How does a small protein grip a surface where charged side chains, well served by water, lie among aromatic rings and exposed backbone? Every polar group it buries needs a new partner. That was the problem posed by this site on a bacterial BsuBI/PstI restriction endonuclease domain-containing protein.

The target had this sequence: MLLVPVSTESGLNIQLSPGKHSELIKQIIENFCPRFVPDGQVVYVGDTGSKWGYFDKAMMEDLNLHVDSHGKIPDVVVFDQTRRWLFLIEAVTSHGPVDSKRRIELEKIFKKSKVGLVYVTAFQTRAEMTRYLPEISWETEVWVAEAPSHLIHFDGARFLGPYEF

The starting binder was a nanobody of 123 residues: EVQLLESGGGEVQPGGSLRLSCAASGFTVSSYRMSWYRQAPGKQREWVSTIWINGKINYAESVKGRFTISRDNAKNTLYLQMSSLRAEDTAVYYCAKYDEQGSGPIKEVKRYWGQGTLVTVKP

Co-folded model of the target and the binder:
């Protein structure tokens, strides 16, 4: 079985365990991040075959974050230096999305950083997303890898407006 | 043995310029992520700028447009060109090298510090 190679925009090369979960993480890093977090720096990448695939402890310390349990860190953490936003991204293949309980948990873990928190649930396909639709928390983002240039905002009027085609 | 030696600090007038150097030994500067940090009296050490292996560069918002990070492979040296200096730039400046594992799973990023060089911007 071949490892899943992942390349970041900054030139890091990460090897993840085989499987659909790692393939979705690859899509997040290689397709979501360049489109929505172009100044992003990958801080953490989870891996099903090990405790993690990548962990930038130095960046976590710079953000005043001291996380003792890796099981509570989302599948992908990316920091946008320009907007000072921390992207907390769950890759849904066999476990749930960012639901209300998870959003509160993540806020408690990461609020000491004093940066903006962006909550993202990533799915491979729209069909997979619909299986979890009732669980997705308001005030979160949803990304579907099969439509990589689009983002679904689980929020209200601030995103309402005419689209330009 | 990994060694980082900063130099080029000193006193400067507001609006002035300085170039800091970080001479590296025991590794090749261009093969690793390198950063500058600074620590003002009574404050926590803060990130200033990073240059990545592939040459991508990031700056803290407070220094963007005024500071330029660079490296010189022939001299194995990291630089920080500082211009339009302000009183709030007064700090000890540190060079940092990151140890990122090569092939196989990357488990953790470790950071090594230099000794620091003092920059004082006169009030």
């Amino acid at each position: 079985m071949l490892l899943v190679p992942v390349s970041t925009e900054s030139g890091l090369n990460i090897q993840l365990s085989p499987g659909k979960h790692s393939e979705l993480i690859k899509q997040i890093i290689e397709n979501f991040c360049p489109r929505f977090v172009p100044d992003g720096q990958v801080v953490y990448v989870g891996d099903t075959g090990s405790k993690w695939g990548y962990f930038d402890k130095a960046m976590m310390e710079d953000l005043n974050l001291h996380v003792d349990s890796h099981g509570k860190i989302p599948d992908v953490v990316v920091f946008d230096q320009t907007r000072r936003w921390l992207f907390l991204i769950e890759a849904v293949t066999s476990h749930g999305p960012v639901d209300s309980k998870r959003r509160i948990e993540l806020e408690k873990i990461f609020k000491k950083s004093k940066v903006g928190l962006v909550y993202v649930t990533a799915f491979q396909t729209r069909a997979e997303m619909t299986r979890y639709l009732p669980e997705i928390s308001w005030e979160t983002e949803v990304w579907v890898a099969e439509a990589p240039s689009h983002l679904i905002h689980f929020d209200g009027a601030r995103f309402l407006g005419p689209y330009e085609f | 043995e990994v060694q980082l030696l900063e130099s080029g600090g000193g006193e400067v007038q507001p609006g002035g310029s300085l170039r800091l150097s970080c001479a590296a030994s025991g590794f090749t500067v261009s093969s690793y992520r390198m950063s500058w940090y600074r620590q003002a009296p009574g404050k926590q050490r803060e990130w200033v700028s990073t240059i990545w292996i592939n040459g991508k560069i990031n700056y803290a918002e407070s220094v963007k447009g005024r500071f330029t990070i660079s490296r010189d492979n022939a001299k194995n040296t990291l630089y920080l060109q500082m211009s339009s200096l302000r009183a709030e730039d007064t700090a000890v400046y540190y060079c940092a090298k990151y140890d990122e594992q090569g092939s196989g799973p990357i488990k953790e990023v470790k950071r090594y510090w230099g000794q620091g060089t003092l920059v004082t911007v006169k009030p």

All the structures and binding effects I describe were computed, and none was measured. Numbering runs sequentially along each chain, without an antibody scheme.

At the outset, the binder's CDR2 loop lay against the target around Ser10, while CDR3 followed the strand bearing target Tyr54 and Phe55 toward a helix. Each mutant was compared with the baseline, meaning the best design up to that point.

We begin with valine 109 to histidine, in CDR3. The valine rested against target Tyr54 and Asp56, its backbone hydrogen-bonded to that of Phe55. With histidine, the binder was predicted to hold the target less firmly, so valine stayed. His109 kept only the Asp56 contact, and binder Glu108 lost its packing and salt bridge with target Lys57. The larger ring probably kept the two backbones from pairing.

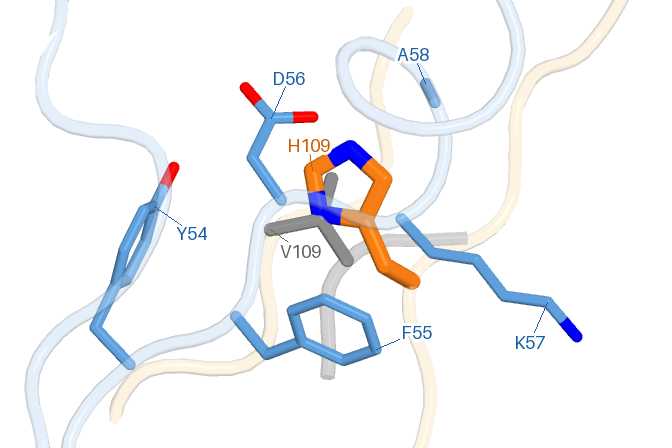
Valine 109 to histidine, with the old side chain gray, the new one orange, and target residues Tyr54 through Ala58 blue. In every panel, a dashed line is a polar contact in that particular model; the text goes by what most predictions agree on, which may be fewer bonds.

Next came proline 105 to glycine, where the CDR3 proline only grazed target Gln15. Carrying glycine, the nanobody was expected to bind more strongly, and it became the baseline. Gly105 lay lightly against target Ser50, Lys51 and Trp52. Binder Lys56 gained packing against target Ser10, while binder Glu108 lost its packing against Lys57. Since glycine contributed little contact itself, removing proline's rigid ring may have let the loop settle more comfortably.

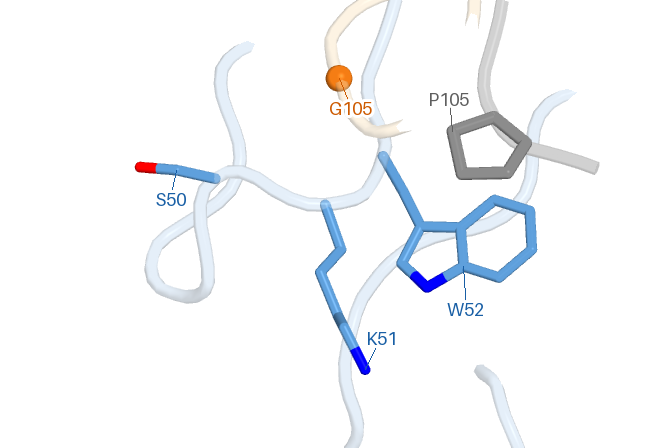
Proline 105 to glycine near target Ser50, Lys51 and Trp52, with the old binder superimposed on the new pose.

Glutamate 100 to leucine altered a CDR3 residue that brushed target Leu12 and Tyr54. Upon this substitution, the modelled complex formed about as readily, and glutamate was retained. Leucine settled against target Tyr54 and binder Lys107 gained a backbone hydrogen bond, but binder Ile106 left target Gly53 and Tyr54. The gains and losses seemingly cancelled.

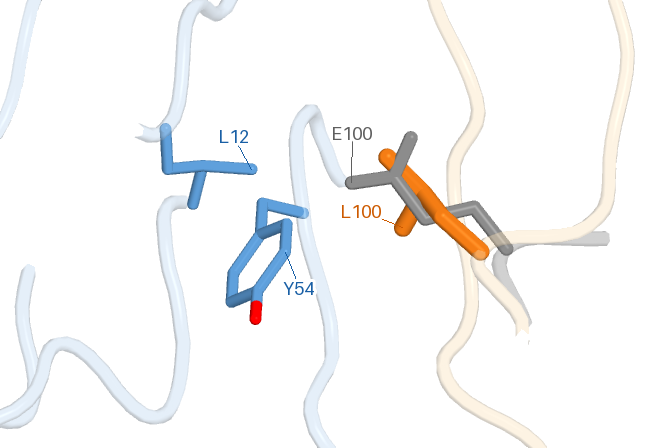
Glutamate 100 to leucine, beside target Leu12 and Tyr54.

Over in CDR2 came asparagine 54 to aspartate. The asparagine hydrogen-bonded to the backbone of target Glu9 and Ser10 and nestled against Ser10 and Gly11. This mutant showed greatly reduced predicted binding and was dropped. No reliable pose emerged, so we can only infer why: aspartate's side chain cannot donate hydrogen bonds as the amide does, and its charge would sit near target Glu9.

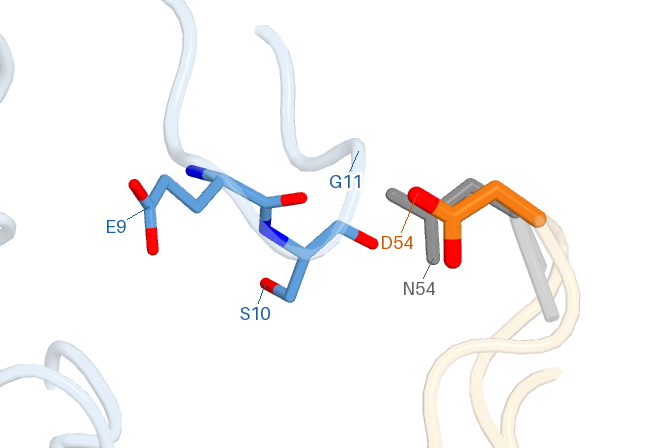
Asparagine 54 to aspartate, with target Glu9, Ser10 and Gly11.

Valine 109 to phenylalanine revisited the residue that touched target Tyr54 and Asp56 and paired with Phe55. The computed interface was likely worse than the baseline's, and valine stayed. Phenylalanine kept both packing contacts but lost the backbone bond, and binder Ile106 left target Tyr54. A new salt bridge from binder Lys64 to target Asp39 did not compensate. As with histidine, a ring seemed too bulky for backbone pairing.

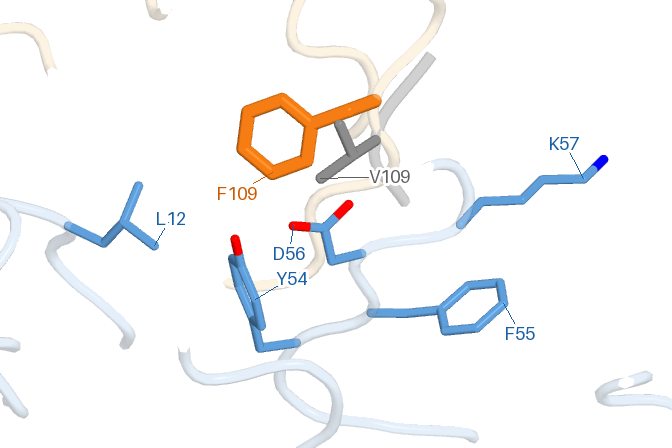
Valine 109 to phenylalanine, with target Leu12 and Tyr54 through Lys57.

Glycine 102 to aspartate changed a CDR3 position that had no lasting contact with the target. With aspartate, the binder was predicted to hold on about as firmly, and the baseline stood. Binder Ile106 came away from target Gly53 and Tyr54, while the new carboxylate found no steady partner and presumably remained in water.

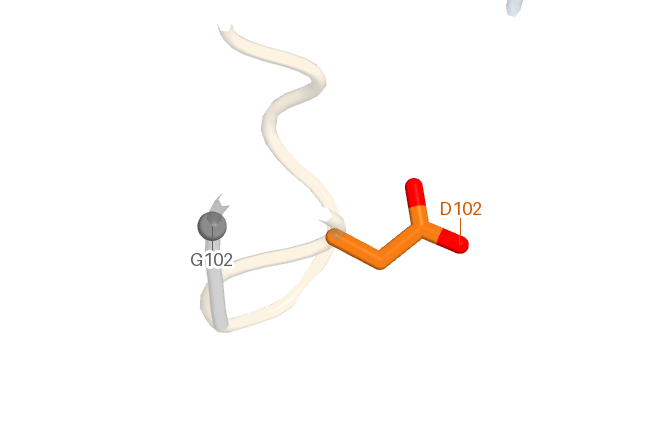
Glycine 102 to aspartate, with the old binder superimposed on the new pose.

Isoleucine 53 to leucine moved a methyl branch on a CDR2 residue that scarcely reached target Ser10. Carrying leucine, the nanobody was expected to bind much like the baseline, which was kept. Leucine was just as peripheral, which probably explains the tolerance. Elsewhere, binder Lys107 gained a hydrogen bond to the backbone of target Asn13, while binder Lys56 and Ile106 lost some packing.

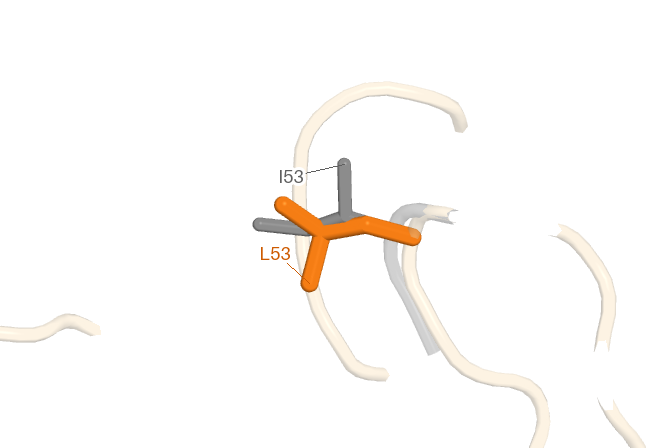
Isoleucine 53 to leucine in the binder, seen close up.

Now consider asparagine 58 to lysine, where the CDR2 asparagine skimmed target Asp39. Upon this substitution, the modelled complex formed far less readily, and lysine was discarded. Yet it packed against Asp39 and formed a salt bridge with it. Binder Glu100 and Lys107 also gained contacts with target Tyr54, while binder Ile106 left that ring and Lys56 left target Ser10. These contacts do not explain so large a loss.

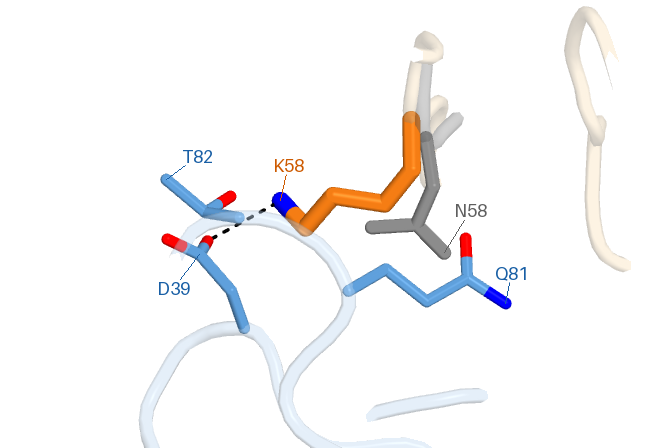
Asparagine 58 to lysine, with target Asp39, Gln81 and Thr82.

Arginine 111 to asparagine took us to the target's helix, where the CDR3 arginine lay on Ala58 and formed salt bridges with Glu61 and Asp62. The mutant showed sharply reduced predicted binding and was set aside. It could not be placed on the target with confidence. A short, neutral amide presumably could neither span those carboxylates nor balance their charge.

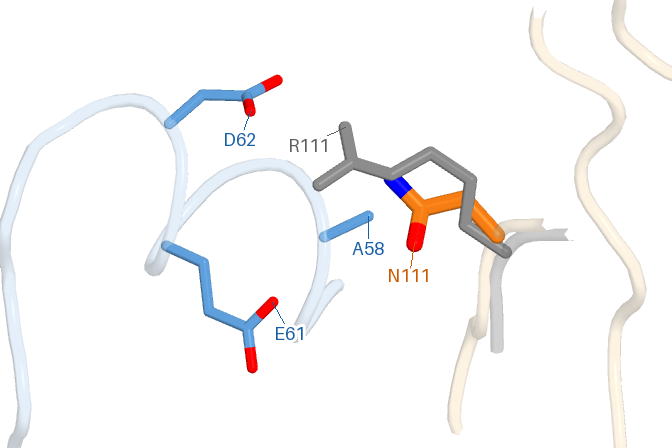
Arginine 111 to asparagine, with target Ala58, Glu61 and Asp62.

Arginine 111 to phenylalanine replaced that same partner of target Ala58, Glu61 and Asp62 with an aromatic ring. The computed interface was likely far worse, so arginine remained. Again there was no trustworthy pose. Since neither polarity nor bulk had sufficed, positive charge on a long side chain was probably what mattered.

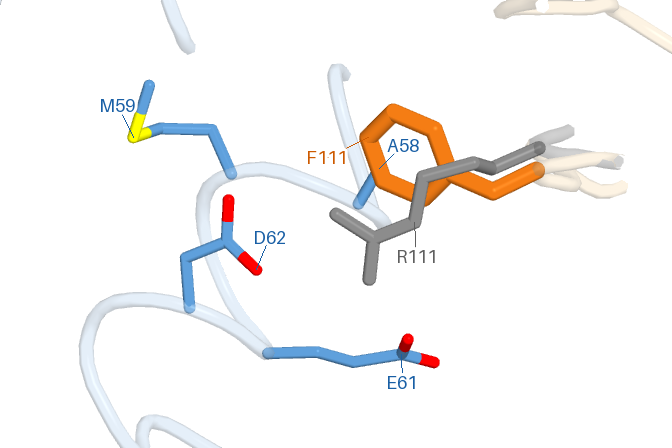
Arginine 111 to phenylalanine, superimposed on the earlier design's pose, with target Ala58, Met59, Glu61 and Asp62.

Tyrosine 98 to threonine changed another CDR3 residue resting on target Ala58. With threonine, the binder was predicted to hold the target far less firmly, and tyrosine was kept. The bound arrangement was uncertain. Threonine may have been too short to cover the alanine, or the ring may have supported CDR3 itself.

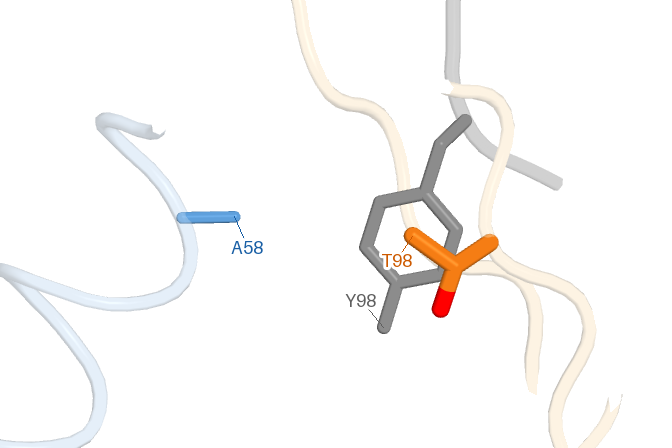
Tyrosine 98 to threonine, beside target Ala58.

Back in CDR2, tryptophan 52 to leucine replaced a ring that lay across target Ser10 and Gln41. Carrying leucine, the nanobody was expected to bind more weakly, and the baseline stood. Leucine reached Ser10 but not Gln41, and binder Asn54 and Lys56 lost contacts with the target's Ser10 loop. Gains elsewhere, including a salt bridge from binder Lys56 to target Asp39, fell short. A branched chain probably covered this polar patch less well than a flat face.

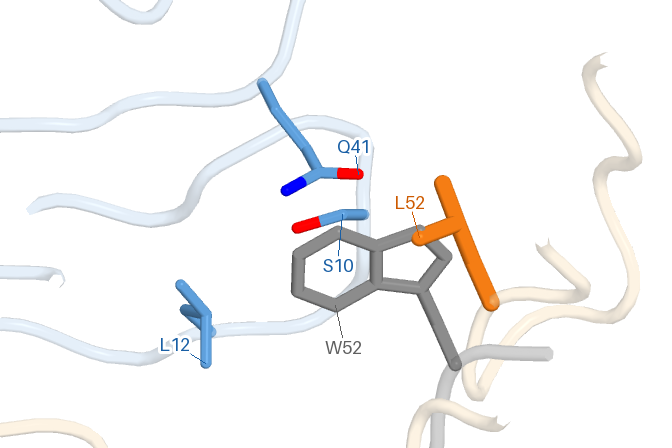
Tryptophan 52 to leucine, with target Ser10, Leu12 and Gln41.

Glutamate 108 to leucine concerned a CDR3 residue that leaned on target Phe55. Upon this substitution, the modelled complex formed much less readily, so glutamate stayed. Leucine still touched Phe55, but the binder shifted, losing the Asn54 hydrogen bond to target Ser10, Tyr98's contact with target Ala58 and Ile106's with target Gly53. The carboxylate, near target Lys57, may have helped to orient the whole binder.

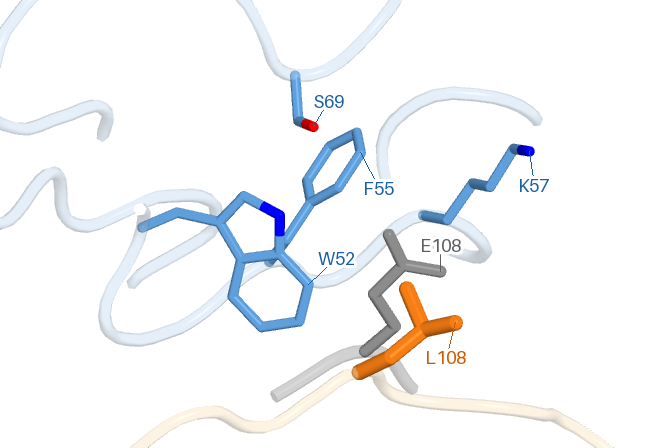
Glutamate 108 to leucine, with target Trp52, Phe55, Lys57 and Ser69.

Next door was lysine 107 to valine. The lysine's backbone hydrogen-bonded to those of target Gly53 and Phe55. This mutant showed essentially unchanged predicted binding and was not carried forward. Valine preserved those bonds and packed against target Tyr54 as binder Ile106 withdrew from it. This position apparently worked mainly through its backbone.

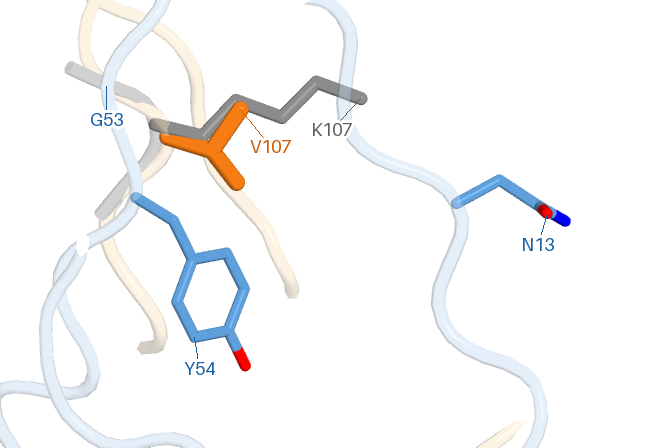
Lysine 107 to valine, with target Asn13, Gly53 and Tyr54.

Tryptophan 52 to phenylalanine returned to the CDR2 ring over target Ser10 and Gln41. The computed interface was likely better, and this mutant became the baseline. Unlike leucine, phenylalanine kept both contacts. Binder Asn58 gained a hydrogen bond to the backbone of target Asp39, and binder Glu100 and Glu108 packed against target Leu12 and Lys57 respectively, though some other contacts with target Ser10 and Tyr54 were lost. A smaller flat ring perhaps covered the patch while letting other residues approach.

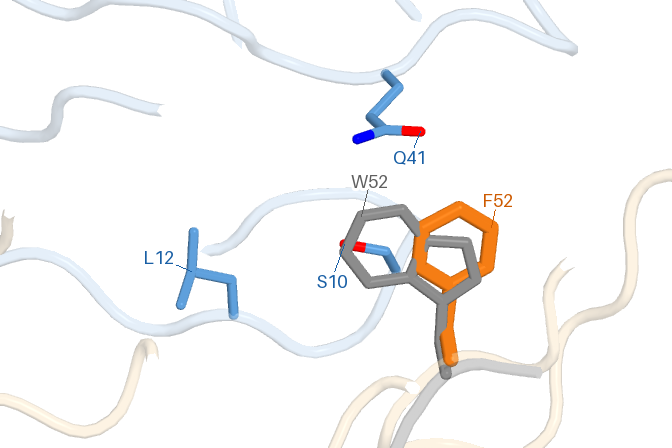
Tryptophan 52 to phenylalanine, with target Ser10, Leu12 and Gln41.

The best design overall thus combined proline 105 to glycine with tryptophan 52 to phenylalanine. It was predicted to bind far better than the starting nanobody, through a confidently modelled interface.

Its sequence was: EVQLLESGGGEVQPGGSLRLSCAASGFTVSSYRMSWYRQAPGKQREWVSTIFINGKINYAESVKGRFTISRDNAKNTLYLQMSSLRAEDTAVYYCAKYDEQGSGGIKEVKRYWGQGTLVTVKP

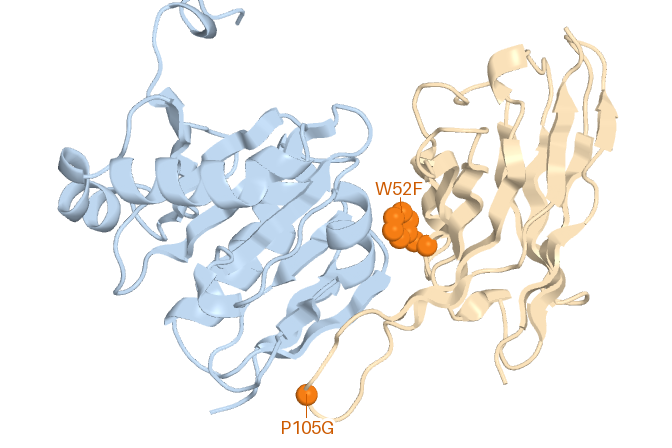
The whole final complex, with the target pale blue, the binder pale orange, and the substituted positions, Phe52 and Gly105, as orange spheres.

So what did this target want from a binder? At its helix, the predictions favored a long cation, binder Arg111, facing target Glu61 and Asp62, with binder Tyr98 covering Ala58. Along its strand, they favored backbone pairing through binder Lys107 and a compact Val109, with an acidic Glu108 between them and a flexible Gly105 nearby. In CDR2, they favored a modest aromatic ring at 52 and neutral amides at 54 and 58. Binder Arg33, Tyr37, Trp47 and Lys56 also made contacts in both the starting and final designs, but were never varied.

Binder positions 53, 100, 102 and 107 each tolerated the one substitution tried, without clear gain. The predictions argued against rings at 109, leucine at 52 or 108, shrinking Tyr98, removing the charge at 111, and introducing aspartate at 54 or lysine at 58, even though that lysine brought a new salt bridge.